Editing a minibinder against bacterial dihydrofolate reductase

The target is a bacterial dihydrofolate reductase, the enzyme that reduces dihydrofolate to tetrahydrofolate. The site spans helices and neighbouring loops, where nonpolar side chains lie among charged ones.

Target sequence: MRIAMIAAMANNRVIGSDNGMPWHLPADLRHFKTITSGKPVVMGRNTFESIGRPLPNRTNIVVTGNPGFEAEGVVIVSSLDAALKLAAEHTDEAEEVMVIGGGKVYDALLPQADVLYLTHIDLQVEGDTYFPDYHNQGQWQEVHHKACKADAKNPYDYTFVTLERKA

Starting binder, 74 residues: ETFLQKVHKAFSRKELERVLRRFARKNGISLSLVDSFLNNPEVSEEMVKRFGKEDVEKLYYYLSRFFILNVGDP

The two are predicted to dock like this:
């Protein structure tokens, strides 16, 4: 099982603010859906609450230390280690578990990540949540790169990048 | 068919109330605007005049993201 992280970020690795994602980029959401469909997804409670319901066609694993948290259609675990063990039960050796956020979950799992699916949005915004400084935490090889221009529905330029950790 | 008509067909009213009210409370958006979205087949100029363009756009874009993630392109 490979551990993959997927995130969209503005300039300076901003992924969010107090009130959630500070952009609207439908093309990135379609990309997210394409990459994560059919794979187990691991997220923190705040990310799950922001999405609002379980993502369809995927095993949804929510990590929280809150024993009172309940949600239909997801598997709740109390640790990231438990989340990864459970995800391994739902993937074969060639498949990926998708880590979808938030910032604390990215920070904790980056050392174990094999693949990064990154969207770089050409947007300057202020935020309080950041994607970790992955350049300083391993050697990465770019295996995919697709630059896209803004259009009527997507108000910023954006680039999809896939990085694999070097052996 | 309008975007709100597609949303109302795809999700139950109870579920839409839950997710929209939670988003609205987190973002300081009037619950009366949420009710307008739930009760009308489209976003109107009256909504924009009453609640302001910024809040109407925030709620509309949240619903758009919610729809894409759970259903697909509207």
């Amino acid at each position: 099982m490979r551990i993959a992280m997927i995130a969209a970020m503005a300039n300076n690795r901003v992924i969010g603010s107090d009130n959630g994602m500070p952009w609207h980029l439908p093309a990135d959401l379609r990309h997210f859906k394409t990459i994560t469909s059919g794979k187990p997804v691991v997220m923190g409670r705040n990310t799950f609450e922001s999405i609002g319901r379980p993502l369809p066609n995927r095993t949804n694993i929510v990590v929280t230390g809150n024993p009172g948290f309940e949600a239909e259609g997801v598997v709740i675990v109390s640790s990231l280690d438990a989340a990864l063990k459970l995800a391994a039960e739902h993937t074969d050796e060639a498949e990926e578990v998708m880590v979808i956020g938030g910032g604390k979950v990215y920070d904790a799992l980056l050392p174990q990540a094999d693949v990064l699916y990154l969207t770089h949005i050409d947007l300057q915004v202020e935020g309080d949540t950041y994607f970790p400084d992955y350049h300083n935490q391993g050697q990465w090889q770019e295996v995919h790169h697709k630059a896209c221009k803004a259009d009527a529905k997507n108000p910023y330029d954006y680039t999809f990048v896939t990085l694999e950790r070097k052996a | 068919e309008t975007f709100l008509q597609k949303v109302h067909k795809a999700f139950s009213r109870k579920e839409l109330e839950r997710v929209l009210r939670r988003f609205a409370r987190k973002n300081g958006i009037s619950l009366s605007l949420v009710d307008s979205f739930l009760n009308n087949p489209e976003v109107s100029e009256e909504m924009v005049k009453r609640f302001g363009k910024e809040d109407v756009e925030k709620l509309y874009y949240y619903l758009s993201r919610f729809f894409i993630l759970n259903v697909g392109d509207p």

The binder meets this site mainly through helices 2 and 5. Helix 2 lies against target Asn19, Glu49, Gly52 and Arg53, while helix 5 reaches from target His24 across Leu29 and Phe32 to Leu55.

All structures and effects here come from computing and comparing predictions, with nothing measured. Each trial edits the parent sequence, meaning the best binder so far, and its edits are carried forward only if they improve on it.

1. Ile68 to Met and Leu69 to Met, both in helix 5, give a binder predicted to grip the target less tightly. Met68 keeps target Pro26 and Leu29 and adds Arg30. Met69 stays on target Leu55 but exchanges Leu29 and Phe32 for Ile51. Flexible methionines may fit this nonpolar patch less snugly than the branched originals, though either edit could be responsible.

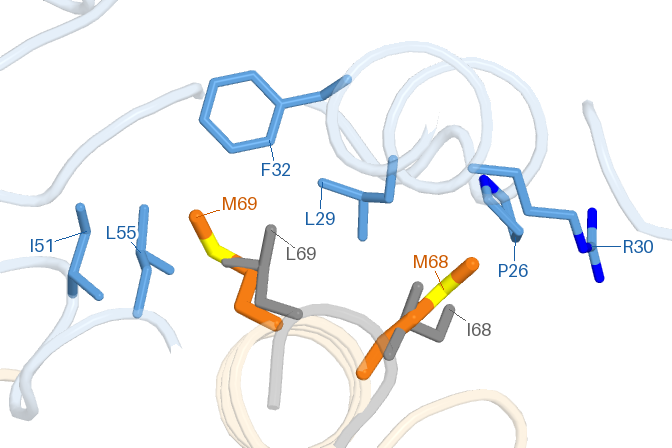
Ile68 to Met and Leu69 to Met near target Pro26, Leu29, Phe32 and Leu55, with old side chains gray, new ones orange and target residues blue. These views use one predicted model apiece and draw its polar contacts as dashes; the discussion ignores those that don't recur across predictions.

2. Arg65 to Phe with Asn70 to Leu is, in predicted binding, a step backward from the parent sequence. Both helix 5 positions gain neighbours: Phe65 adds target Met21 and Ile51, and Leu70 adds target Leu55. However, binder Phe11 leaves target Arg53, and binder Val19 and Phe66 leave target Gly52. The local gains may come at the cost of seating against that loop.

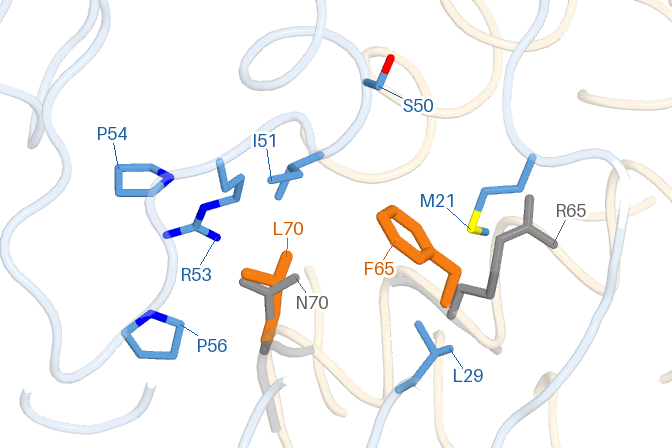
Arg65 to Phe and Asn70 to Leu, with target Met21, Leu29, Ile51 and Arg53.

3. With Lys26 to Arg and Asp73 to Val, modelled engagement with the target likely fades. In helix 2, Lys26 only grazes the target, whereas Arg26 forms a salt bridge with target Glu49 but also approaches the positive Arg45. In the binder's tail, valine cannot keep the salt bridge from Asp73 to target Arg30. Repulsion and the lost pair plausibly outweigh the new one.

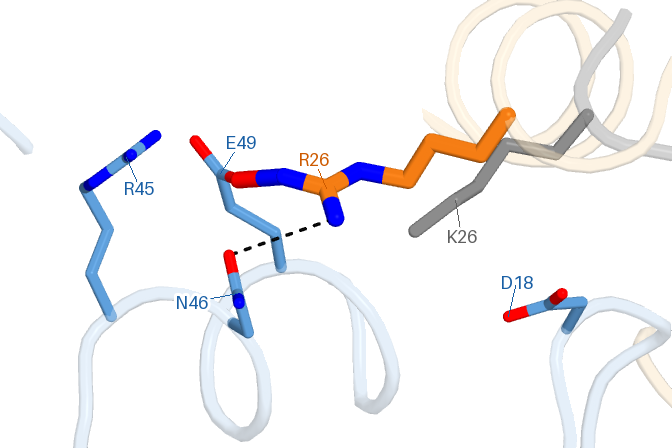
Lys26 to Arg, with target Asp18, Arg45 and Glu49.

4. The Arg22 to His and Gly72 to Asp form is expected to grip the target about as tightly as the parent sequence, which stays in place. His22 in helix 2 rests on target Glu49 as arginine does, and position 72 in the tail remains at the fringe, near target Lys33. Binder Asp73 loses its bridge to target Arg30, so that pairing seems dispensable in this variant.

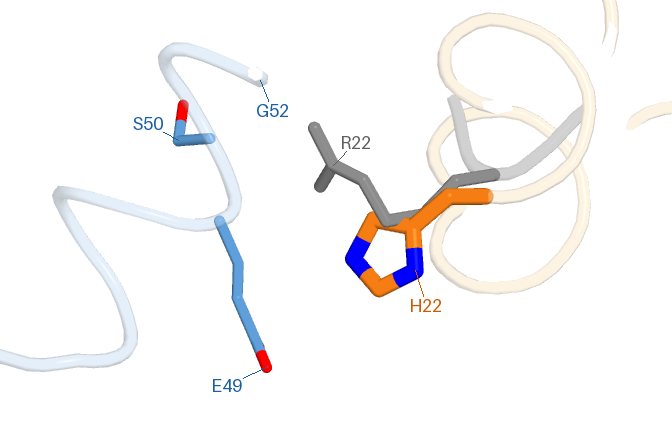
Arg22 to His, with target Glu49, Ser50 and Gly52.

5. For predicted binding, Val19 to Leu with Phe66 to Tyr is a large step backward. In the parent sequence, Val19 from helix 2 and Phe66 from helix 5 converge on target Gly52. The edited binder cannot be placed reliably, so its contacts are unknown. Glycine allows a close approach, and larger side chains may crowd it.

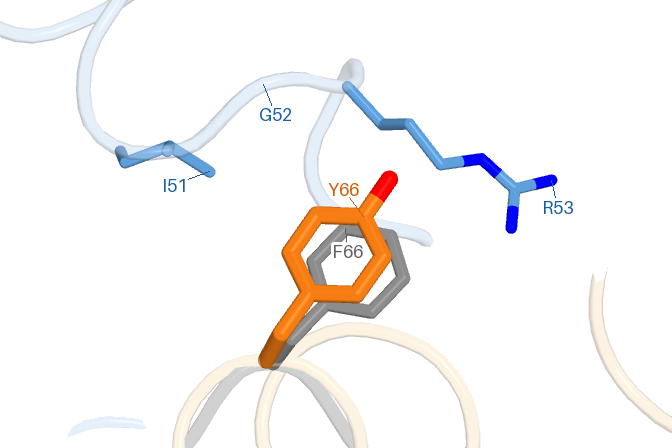
Phe66 to Tyr, with target Ile51, Gly52 and Arg53.

6. After Glu15 to Arg and Asn27 to Leu, both in helix 2, computed engagement likely fades sharply. Glu15 ordinarily forms a salt bridge with target Arg53, and Asn27 touches target Asn19. No dependable arrangement emerges for the variant. Facing one arginine with another could be costly, as could setting leucine against a polar amide.

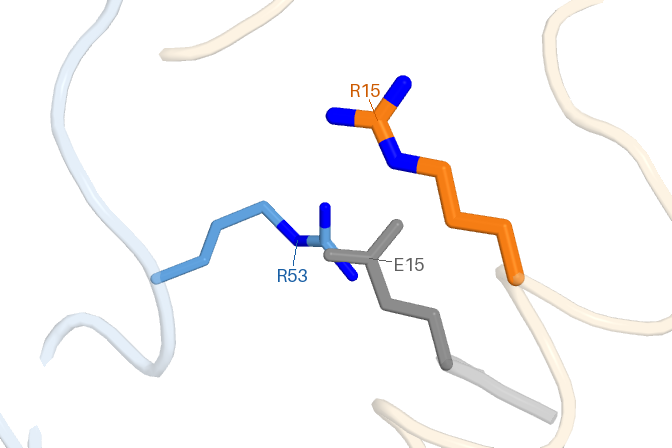
Glu15 to Arg, with target Arg53.

7. The Tyr61 to Phe and Ser64 to Tyr form is predicted to grip the target more tightly. In helix 5, Phe61 retains the contact with target His24. Ser64 scarcely reaches that histidine, but Tyr64 lies against both it and target Pro26, even as binder Leu69 loses target Leu29. Aromatic rings pack well on histidine and proline, which may explain the pair's gain. Both edits enter the parent sequence.

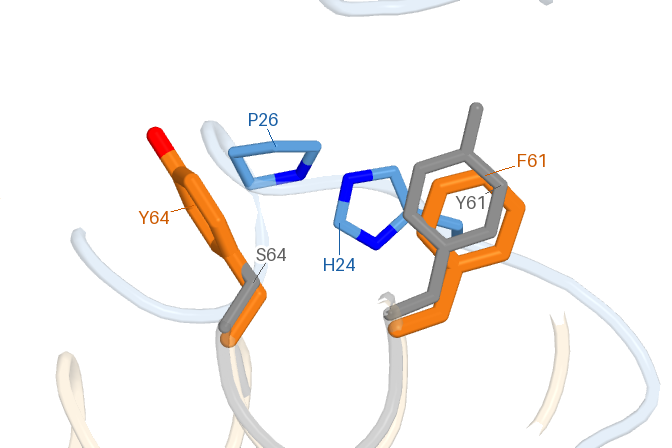
Tyr61 to Phe and Ser64 to Tyr, with target His24 and Pro26.

8. Together, Arg65 to Gln, Ile68 to Leu, Asn70 to Trp and Asp73 to Thr are a major setback in predicted binding. The original residues, in helix 5 and the tail, supply a hydrogen bond to target Ser50, a salt bridge to Arg30, and packing on Met21, Pro26, Leu29 and Arg53. Without a trustworthy model of the new complex, the loss cannot be traced to one edit.

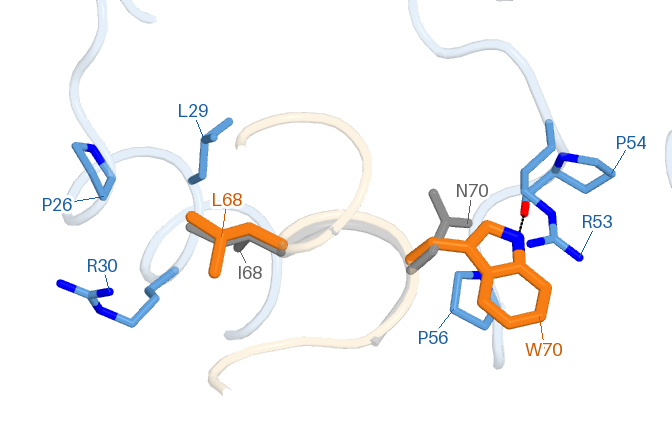
Ile68 to Leu and Asn70 to Trp, with target Pro26, Leu29 and Arg53.

9. With Val19 to Leu and Leu69 to Met, modelled engagement likely falls steeply. Leu19 still touches target Gly52, and Met69 keeps target Phe32 and Leu55 while adding a backbone hydrogen bond to Arg58. Elsewhere, binder Tyr62 loses its hydrogen bond to the backbone of target Ser50, and binder Phe66 leaves target Gly52. As in trial 5, leucine may wedge the binder away from this loop, although it is not tested alone.

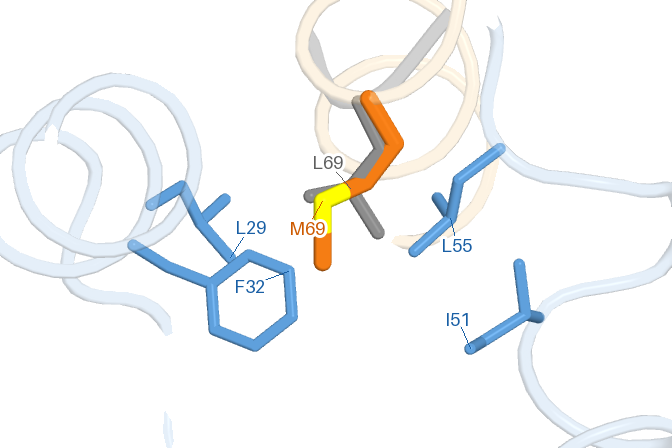
Leu69 to Met, with target Leu29, Phe32 and Leu55.

10. The form carrying Glu15 to Lys, Phe61 to Val, Tyr64 to Phe and Phe66 to Ile is predicted to grip far less tightly. Its position on the target is uncertain. The edits reverse the charge facing target Arg53 and remove rings that rest on target His24 and Gly52, any of which might matter. Position 64 loses only a hydroxyl.

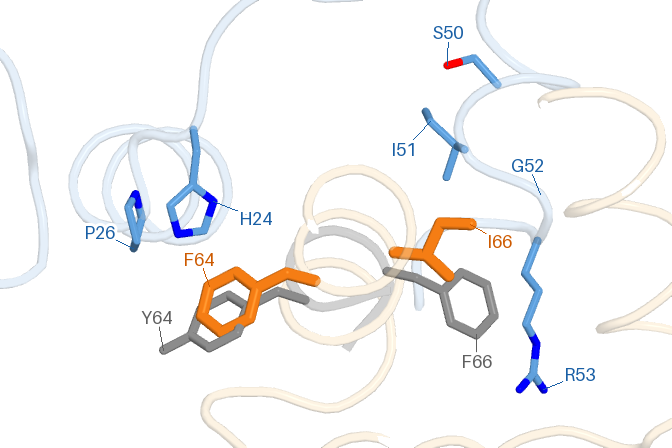
Tyr64 to Phe and Phe66 to Ile, with target His24, Pro26, Gly52 and Arg53.

11. In terms of predicted binding, Arg50 to Lys with Asn70 to Phe is an improvement over the parent sequence. Binder position 50, in helix 4, makes no lasting target contact either way. Asn70 touches only target Arg53, whereas Phe70 spreads across Ile51, Arg53, Pro54, Leu55 and Pro56. Binder Ile68 and Leu69 also pick up target Lys33, though Leu69 leaves target Leu55. Covering this largely nonpolar patch is a plausible explanation, but the edits are not separated. Both are carried forward.

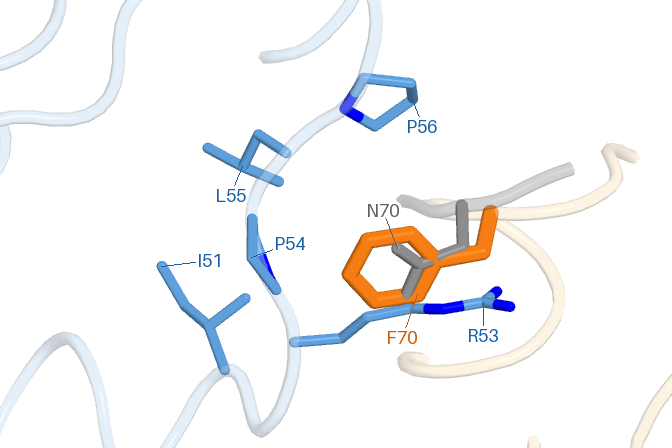
Asn70 to Phe, with target Ile51, Arg53, Pro54, Leu55 and Pro56.

12. With Arg65 to His and Phe70 to Met, computed engagement likely weakens. His65 makes a hydrogen bond to target His24 in place of arginine's bond to target Ser50, and binder Tyr62 also lets go of that serine. Met70 retains only target Arg53, suggesting that a slender chain cannot cover the loop as the phenyl ring does.

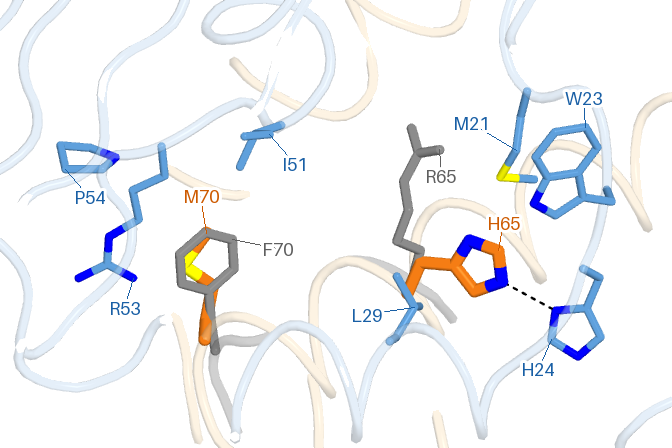
Arg65 to His and Phe70 to Met, with target Met21, His24, Leu29 and Arg53.

13. The Tyr62 to Phe and Asp73 to Lys form is expected to hold the target much less tightly. Removing the hydroxyl at position 62 in helix 5 eliminates its hydrogen bond to the backbone of target Ser50. Lys73 replaces a salt bridge with a like charge that hardly meets target Arg30. Both polar links vanish together, so their shares in the loss are unknown.

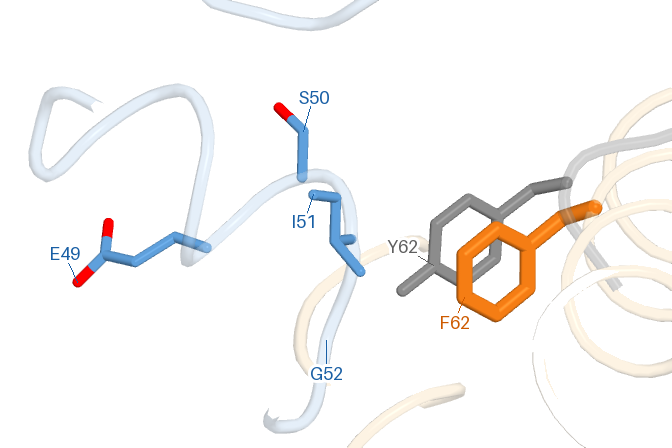
Tyr62 to Phe, with target Glu49, Ser50 and Ile51.

14. Arg18 to Thr, Phe61 to Ser, Leu69 to Trp and Val71 to Gln amount to a long step backward in predicted binding. Thr18 in helix 2 appears too short to keep arginine's hydrogen bond to the backbone of target Gly52. Bulky Trp69 shifts from target Phe32 and Lys33 to Leu29, Ile51 and Leu55. Ser61 gains a hydrogen bond to target His24, apparently too little to compensate, and position 71 stays clear of the target.

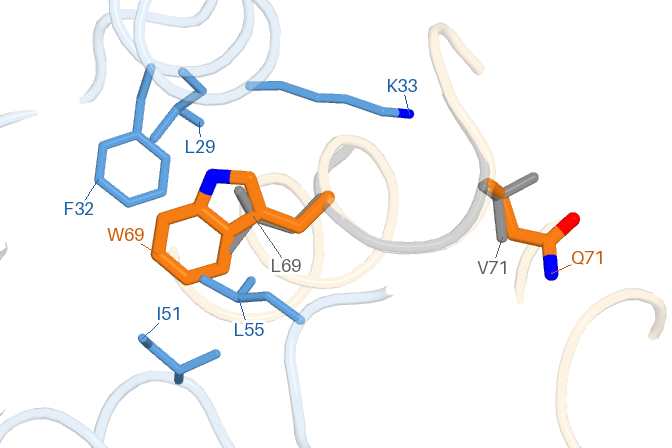
Leu69 to Trp and Val71 to Gln, with target Leu29, Phe32, Lys33 and Leu55.

15. With Val43 to Ile, Ser44 to Asp, Phe67 to Tyr and Ile68 to Thr, modelled engagement likely intensifies. Loop positions 43 and 44 and helix 5 position 67 have no persistent target contact before or after. Thr68 gives up target Pro26 but keeps Leu29 and the bond to Lys33. Farther away, binder Arg22 gains a salt bridge to target Glu49 and binder Phe23 meets target Met21, while binder Phe66 leaves target Arg53. The binder may settle differently, but the contacts do not reveal which edit matters. All four join the parent sequence.

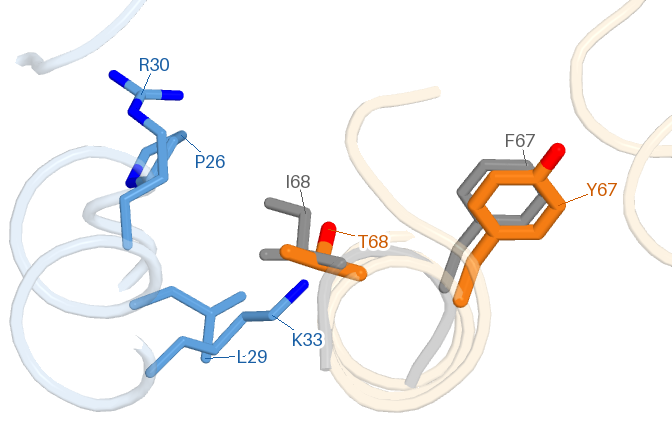
Phe67 to Tyr and Ile68 to Thr, with target Pro26, Leu29 and Lys33.

16. The form with Arg18 to Trp, Arg22 to Thr, Lys26 to Ser and Phe61 to His is predicted to grip far more loosely. His61 remains on target His24, but helix 2 loses its hydrogen bond to target Gly52 and its bridge to Glu49, and Ser26 only brushes target Asn19. Binder Val19, Phe23 and Tyr62 lose contacts too, suggesting that the long, basic side chains help seat their neighbours.

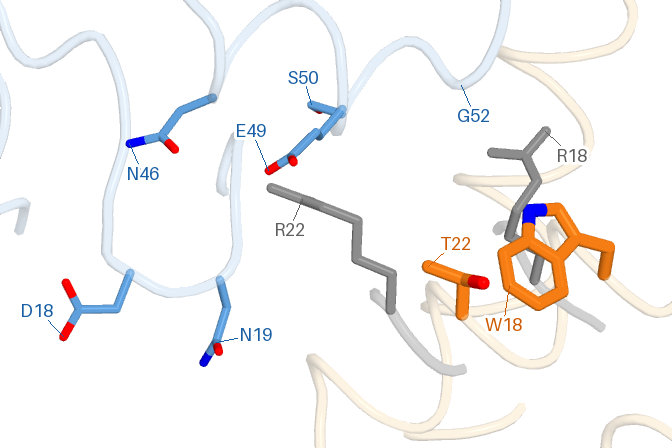
Arg18 to Trp and Arg22 to Thr, with target Asn19, Glu49 and Gly52.

17. Arg22 to Leu, Phe61 to His, Arg65 to Met and Leu69 to Ser are a large step down in predicted binding. The variant has no reliable placement. Nonpolar replacements cannot reproduce the arginines' polar links to target Glu49 and Ser50, and serine probably covers target Phe32 and Leu55 poorly. The ring facing target His24 changes as well, so the cause remains unresolved.

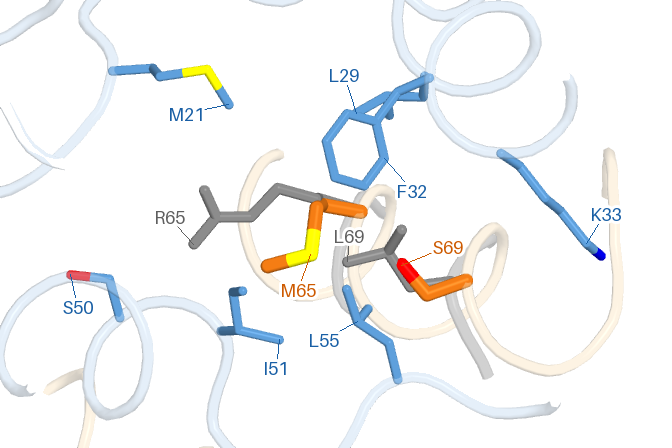
Arg65 to Met and Leu69 to Ser, with target Met21, Phe32, Ser50 and Leu55.

The best design comes from trial 15 and carries Val43 to Ile, Ser44 to Asp, Arg50 to Lys, Tyr61 to Phe, Ser64 to Tyr, Phe67 to Tyr, Ile68 to Thr and Asn70 to Phe. It is predicted to bind far better than the starting design, and its interface is modelled with confidence.

Final binder: ETFLQKVHKAFSRKELERVLRRFARKNGISLSLVDSFLNNPEIDEEMVKKFGKEDVEKLYFYLYRFYTLFVGDP

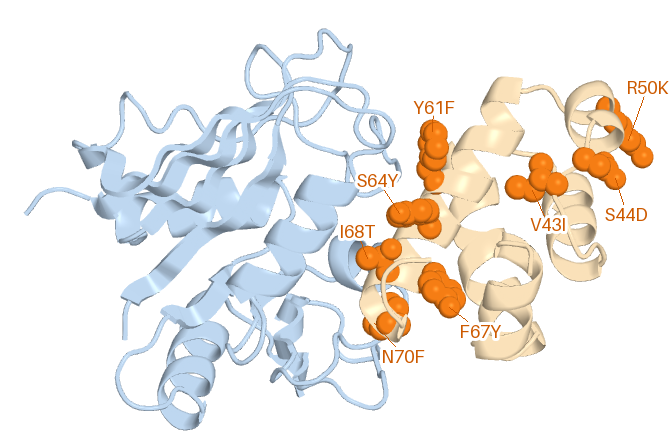
The final complex, with the target pale blue, the binder pale orange and side chains that differ from the start as orange spheres.

Because every trial combines edits, the preferences at single positions are inferences. On helix 5, the predictions favor aromatic rings: Phe61 and Tyr64 at target His24, with Tyr64 also on target Pro26, Phe66 at target Gly52, and Phe70 across the patch from target Ile51 to Pro56. Leu69 suits target Phe32 and Leu55, while position 68 accepts the smaller threonine beside target Leu29.

Around this packing, the predictions favor matched polar partners. Acidic Glu15 and Asp73 face target Arg53 and Arg30, respectively, although the latter bridge is lost in one trial without evident cost. Binder Arg22 pairs with target Glu49, binder Arg18 reaches the backbone of target Gly52, and binder Tyr62 and Arg65 form hydrogen bonds to target Ser50. The predictions disfavor designs that put positive charges opposite the target's arginines, enlarge binder Val19 beside target Gly52, or give up those hydrogen bonds, even when new contacts appear elsewhere.